Mutations in a minibinder against a Pocilloporidae deaminase domain protein

The target is a CMP/dCMP-type deaminase domain-containing protein from the coral family Pocilloporidae. Its site comprises a face of the N-terminal helix together with nearby loops and helical segments. All structures and binding outcomes described here come from computation rather than measurement.

Target sequence: MSTYAPTKEEKERFMSRAIELSAEGAFKGHGGPYGAVVVKNGKIVGEGYNRVLVDCDPSAHGEVVAIRNAGKNLGTFELTGCSLYTNFEPCPMCGATIWWSKLDRVYYAQPVKGSTVHHEENQAQVLNFVVTPIDKRSIPGDRLRVKQGRHLTSLKNI

Starting 66-residue minibinder: MRFPGDEGLSLRERVARRRAAWREEYARFRAELRRRRARGTETPAARLRAELEFSRRMLRSFASLF

Backbone model:
Amino acid sequence: MSTYAPTKEEKERFMSRAIELSAEGAFKGHGGPYGAVVVKNGKIVGEGYNRVLVDCDPSAHGEVVAIRNAGKNLGTFELTGCSLYTNFEPCPMCGATIWWSKLDRVYYAQPVKGSTVHHEENQAQVLNFVVTPIDKRSIPGDRLRVKQGRHLTSLKNI
Amino acid sequence: MRFPGDEGLSLRERVARRRAAWREEYARFRAELRRRRARGTETPAARLRAELEFSRRMLRSFASLF
């Protein structure tokens, strides 16, 4: 059984599609100019662009949408054998989604370093937030503790 | 500031202003790609380089919202 490896021209074609998607979503006002495709064995199996504005969904980044669509199309959440192509380096949220998806490889065109001050600062702030202990975050988390009830009849409760 | 006149506008209004500019610039970019193809001067690598530069401009314009 032959093992697929993309040629340079195939990588360029898949990245060109991700860029096209990023522009489409932005023109429609659906989200920022971010697009992505998931590829298996030389075929696109999932596409996505940023839909944060139109869906009112802060998680609807291009990478997340493409991964969701690939999972639906393949009938599995495990995307082994797939590669992701995206026009911009994935943020920490998308990085975690990539981790859970079991993707083999990520190709990105624009790194966050050297892109814009906004992107550099925002990515650093998100990363710092998720690695900070949950009770020390700027949006803190508190454990909700539920006491074990004592309304069971037992010899101990007289 | 990358978009003069943002003062006092909501995020929705600022996005709307950029969207109109993005649509016009994309139309010009697509027209230029068609002209290059018609003249026989476009290679696959040259096309991707142009697309990446357009993508970089879009990313910078989007970042100007913040």

Initially, the binder's first helix lies against target A23, A26 to G29 and L53, while its second runs from target E12 past I19, P33 and F88 to H118. Each mutant is made from, and compared with, the incumbent, meaning the best design so far. Mutations always refer to the binder and are carried forward only when the mutant becomes the incumbent.

W22Y with A63K is predicted to be strongly damaging. In the incumbent, binder W22 rests on target A26, and binder A63 on target T116 and H118. The mutant cannot be placed reliably on the target. Lysine may be too long for the space alanine occupies, but neither mutation can be singled out.

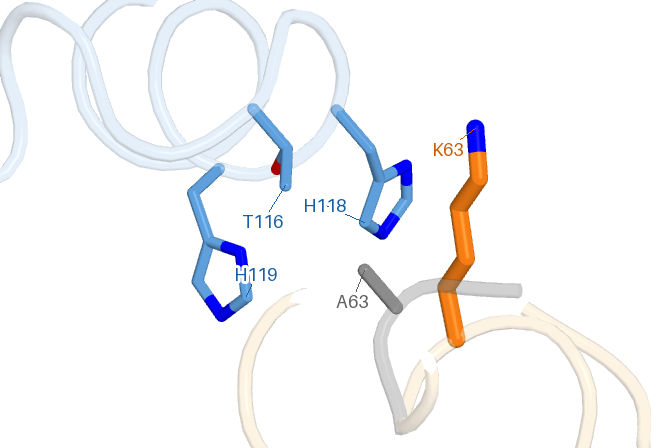
A63K beside target T116, H118 and H119, with the old side chain in gray, the new one in orange and target residues in blue. Dashes in these pictures mark polar contacts in a single prediction; the text counts only contacts that most of the models share.

R23Y is predicted to be tolerated, leaving the incumbent in place. In the first helix, arginine only grazes target F27, whereas tyrosine packs against it. The backbone of binder A45 also gains a hydrogen bond to target E12, yet these additions bring no evident benefit.

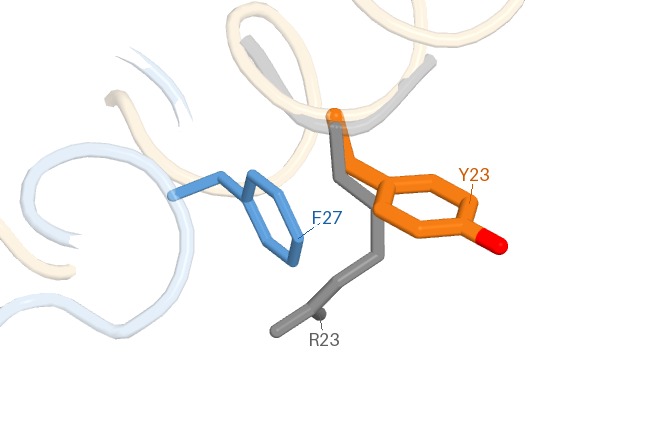
R23Y beside target F27.

The pairing of W22F and F62I is predicted to be damaging. Binder F22 extends its packing from target A26 to A23 and F27, but I62 in the second helix keeps target P33 while losing G32 and Y34. A branched aliphatic side chain may cover this loop less well than a ring, although the mutations are not tested separately.

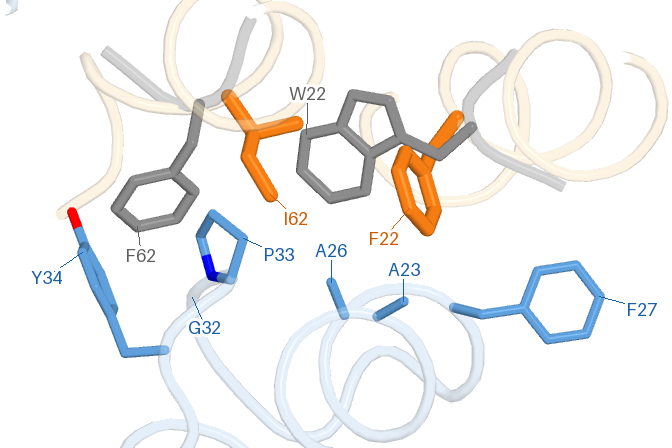
W22F and F62I with target A23, A26, F27, G32, P33 and Y34.

S64P is predicted to be advantageous, and the mutant becomes the incumbent. Serine, near the end of the second helix, has no persistent target contact, and proline only brushes target H118. Elsewhere, binder L11 meets target L53, binder R30 forms a salt bridge with target E20, and the binder A45 backbone bonds to target E12, while contacts with target A26, K28 and N87 fade. Proline restricts the backbone, so it may act by adjusting how the binder sits.

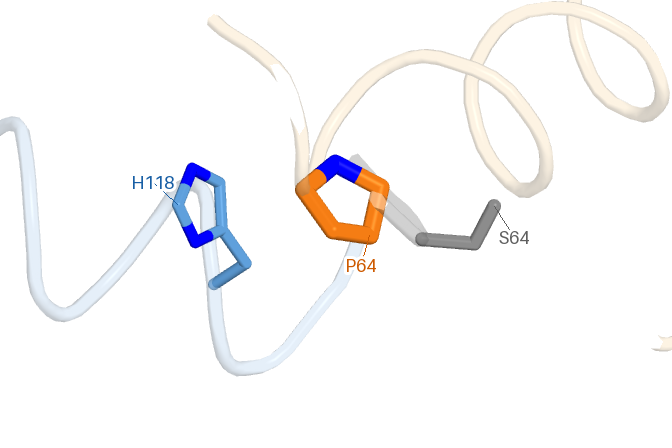
S64P near target H118, with the old binder superimposed on the new pose.

Together, S55N and L59R are predicted to be advantageous, and both are carried forward. Midway along the second helix, S55 scarcely reaches the target, whereas the longer N55 packs against target I19 and hydrogen-bonds to S22 and N87. Binder R59 retains leucine's contacts with target P33 and F88, exchanging Y34 and H119 for packing and a hydrogen bond with Q110. Both side chains combine packing with polar bonding, and either could account for the gain.

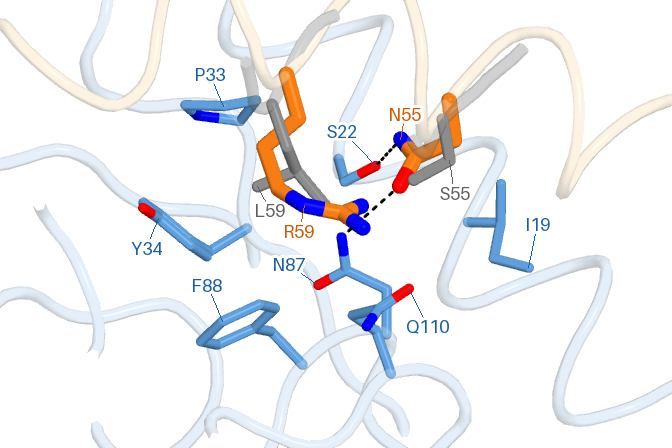
S55N and L59R among target I19, S22, P33, Y34, N87, F88 and Q110.

R19H, in the first helix, is predicted to be strongly damaging. Histidine preserves arginine's packing against target F27 and the hydrogen bond to its backbone, but no longer reaches G29. Binder F54 and F62 also leave target F27, and binder M58 leaves target P33. Arginine's length or charge may help seat both helices.

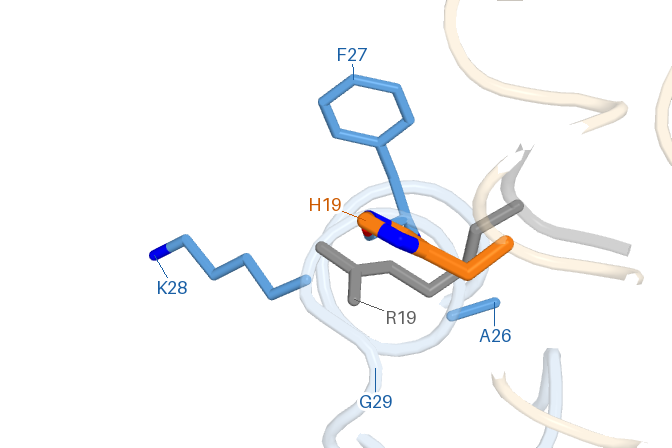
R19H beside target A26, F27, K28 and G29.

The mutant carrying R12H and R59K is predicted to be neutral and is not retained. Binder position 12 trades a hydrogen bond to the target L53 backbone for packing against that residue. Binder K59 keeps arginine's partners and adds target Y34 and a bond to the N87 backbone, suggesting that either long, basic side chain fits here.

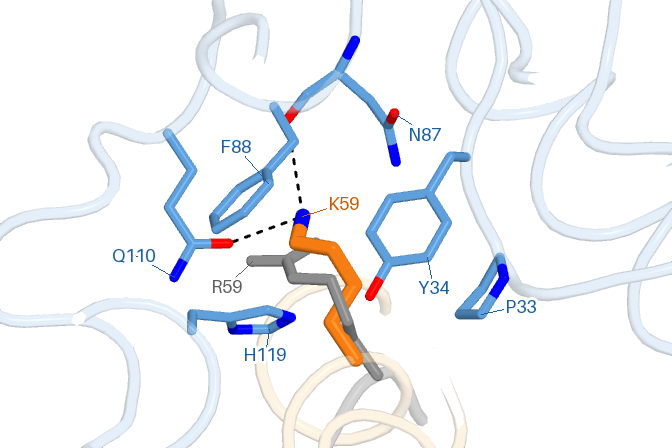
R59K among target P33, Y34, N87, F88, Q110 and H119.

Combining E51Q with F62W is predicted to be advantageous, giving a new incumbent. Binder Q51 keeps its contacts with target S16 and adds a hydrogen bond to that residue's backbone, plausibly because an amide can donate where a carboxylate cannot. Binder W62 covers target A26, F27 and P33 as phenylalanine does, but with a larger ring system. Binder R60 also gains a bond to the target S115 backbone. Each mutation's share is unresolved.

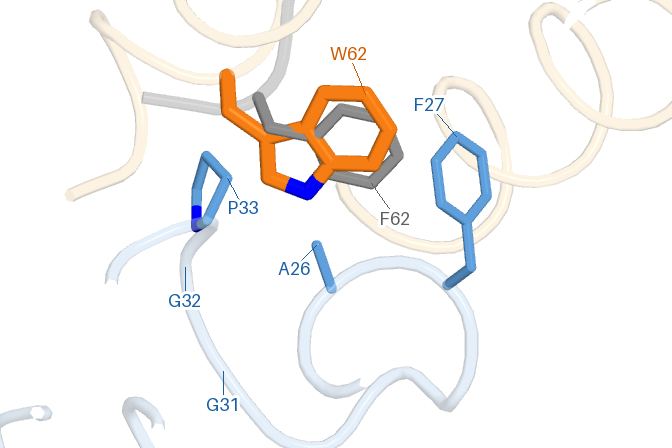
F62W with target A26, F27, G31, G32 and P33.

L11I with L52I is predicted to be tolerated, without displacing the incumbent. Either isomer at binder position 11 touches target L53, while position 52 shifts from target I19 to A109 and Q110. One patch of packing appears to substitute for another.

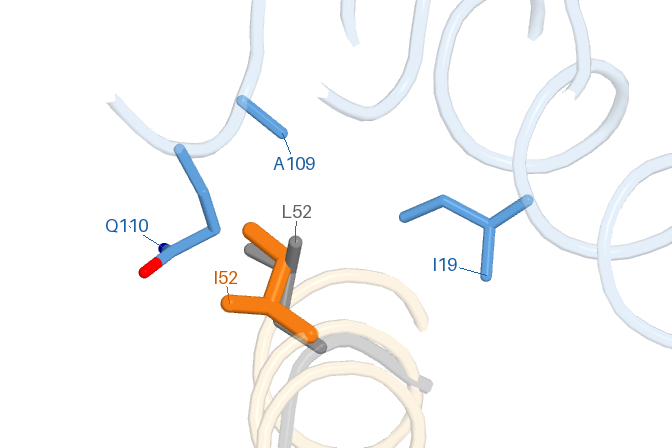
L52I with target I19, A109 and Q110.

For R56S, the predicted effect is neutral. Binder R56, in the second helix, only skims target Q110 in the incumbent, and serine makes no lasting contact. Shortening the side chain therefore seems to sacrifice little.

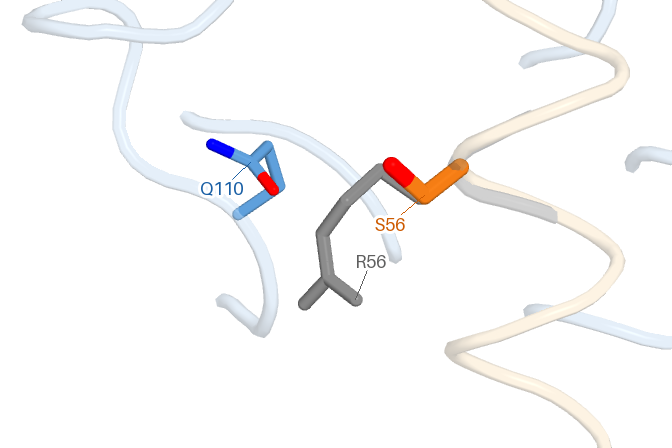
R56S near target Q110.

W22G is predicted to be tolerated. Removing the ring nearly abolishes this position's packing against target F27, and binder W62 loses that partner too. The bond from binder R60 to target S115 and the contact of binder R59 with target Y34 also disappear. The contacts do not explain why these losses cost so little.

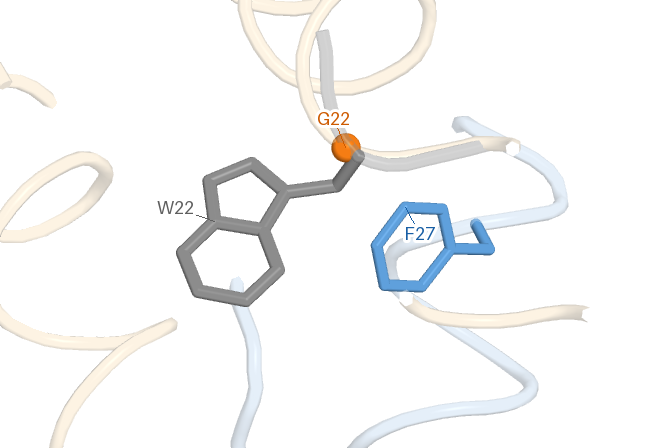
W22G beside target F27.

R59A together with R60P is predicted to be strongly damaging. Binder A59 keeps target F88 and bonds through its backbone to Y34, but loses P33 and Q110. Binder P60 lies against target F88 and S115 without arginine's hydrogen bond. The pose shifts, and binder L11 and R12 release target L53. Both the loss of a long side chain and the strain of a proline within the helix are plausible causes.

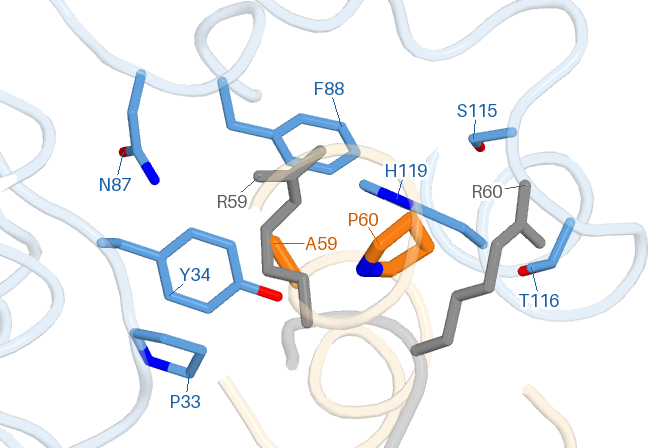
R59A and R60P among target P33, Y34, N87, F88, S115, T116 and H119.

At the binder's C terminus, F66V is predicted to be damaging. Phenylalanine spans target G31, G32, V52 and L53, whereas valine reaches only G32, and binder W62 also loses target F27. Glycines leave the backbone exposed for a flat ring to lie on, and valine is probably too short to bridge from there to the neighboring hydrophobic residues.

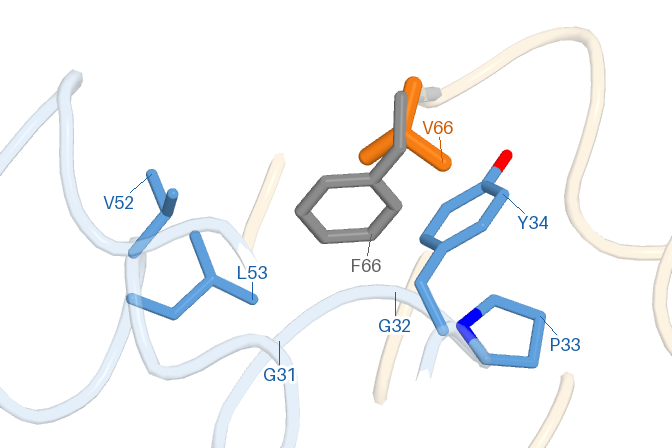
F66V with target G31, G32, P33, Y34, V52 and L53.

E42L is predicted to make no appreciable difference. The position lies in the loop between the binder's helices, where neither glutamate nor leucine holds a target contact, which probably explains the indifference to charge.

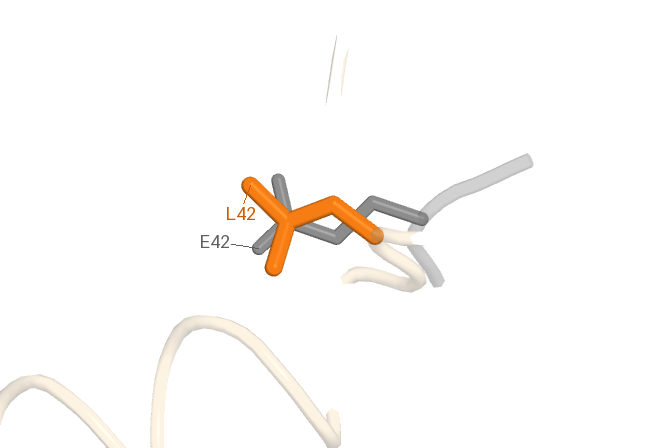
E42L, with no target residue close enough to be drawn.

The combination of R19D and R56V is predicted to be damaging. Binder D19 still touches target F27 but loses the backbone hydrogen bond and the G29 contact. Binder V56 packs against target Q110 as binder R59 ceases to. Aspartate is short and cannot donate to a backbone carbonyl, which offers a plausible explanation, though valine may contribute.

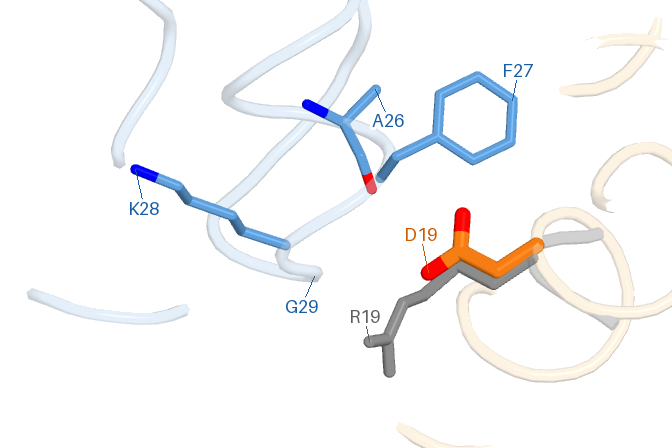
R19D beside target A26, F27, K28 and G29.

Introducing L52I and R59L is predicted to be tolerated, and the incumbent stands. Binder position 52 moves from target I19 to A109. Binder L59 gives up target P33 and the Q110 hydrogen bond but still packs against Y34, F88 and Q110. This suggests that aliphatic bulk matters more at position 59 than positive charge.

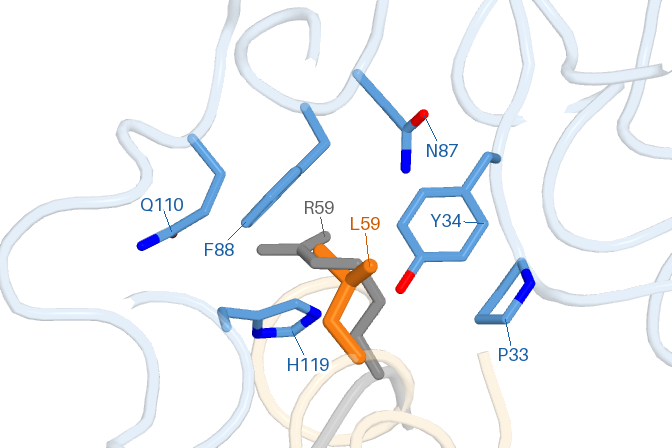
R59L among target P33, Y34, N87, F88, Q110 and H119.

Y26E with R60K is predicted to be damaging. In the first helix, E26 keeps target F27 but loses A23. Binder K60 lacks the bond to the target S115 backbone and only grazes T116. A new salt bridge between binder R47 and target E20 does not compensate. A carboxylate probably suits the nonpolar patch poorly, but its effect is not isolated.

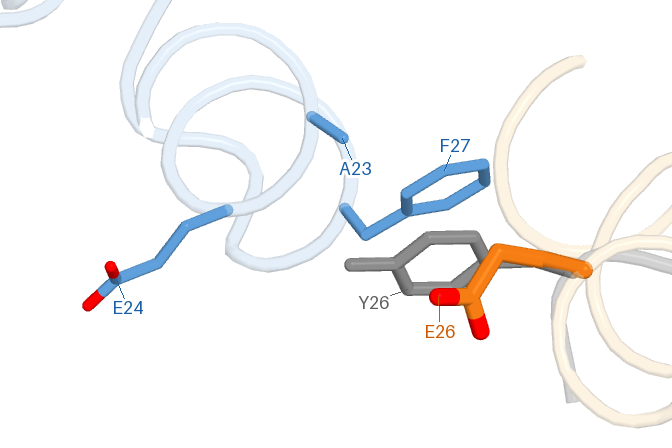
Y26E beside target A23, E24 and F27.

Paired, R19H and R59D are predicted to be strongly damaging. Binder H19 again loses target G29, and binder D59 abandons target P33, F88 and Q110 while hydrogen-bonding to Y34 and H119. Because R19H alone is strongly damaging in an earlier prediction, the cost of aspartate remains uncertain.

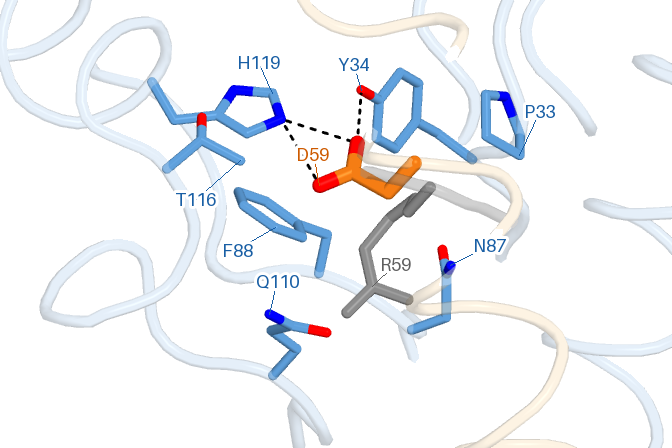
R59D among target P33, Y34, N87, F88, Q110, T116 and H119.

The best design overall carries E51Q, S55N, L59R, F62W and S64P. It is predicted to be a large improvement on the start, and its interface is modelled with confidence.

Final sequence: MRFPGDEGLSLRERVARRRAAWREEYARFRAELRRRRARGTETPAARLRAQLEFNRRMRRSWAPLF

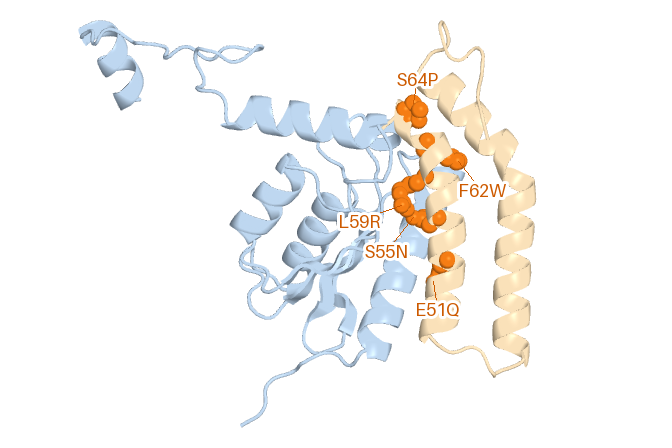
The final complex, with the target in pale blue, the binder in pale orange and side chains that differ from the start as orange spheres.

The predictions favor a binder that surrounds target F27 and the following glycine-rich loop with long or aromatic side chains. Single mutations give the clearest support to arginine at binder position 19, reaching the target F27 backbone and G29, and phenylalanine at 66, bridging target G31 and G32 to V52 and L53. Paired mutations suggest tyrosine at 26 and tryptophan at 62 for the nonpolar surface formed by target A23, A26, F27 and P33.

Along the second helix, the favored designs have amides at 51 and 55, bonding to target S16, S22 and N87, although neither is tested alone. Position 59 appears to need a substantial aliphatic portion against target F88 and Q110, which arginine, lysine and leucine all supply. Proline is favored at 64, near the helix end. Binder positions 23, 42 and 56 accept the single substitutions tried, and 22 accepts glycine. The predictions argue against histidine at 19 and valine at 66 and, less certainly because the mutations come in pairs, against acidic residues at 19 or 26, short side chains at 59, proline at 60, isoleucine at 62 and lysine at 63.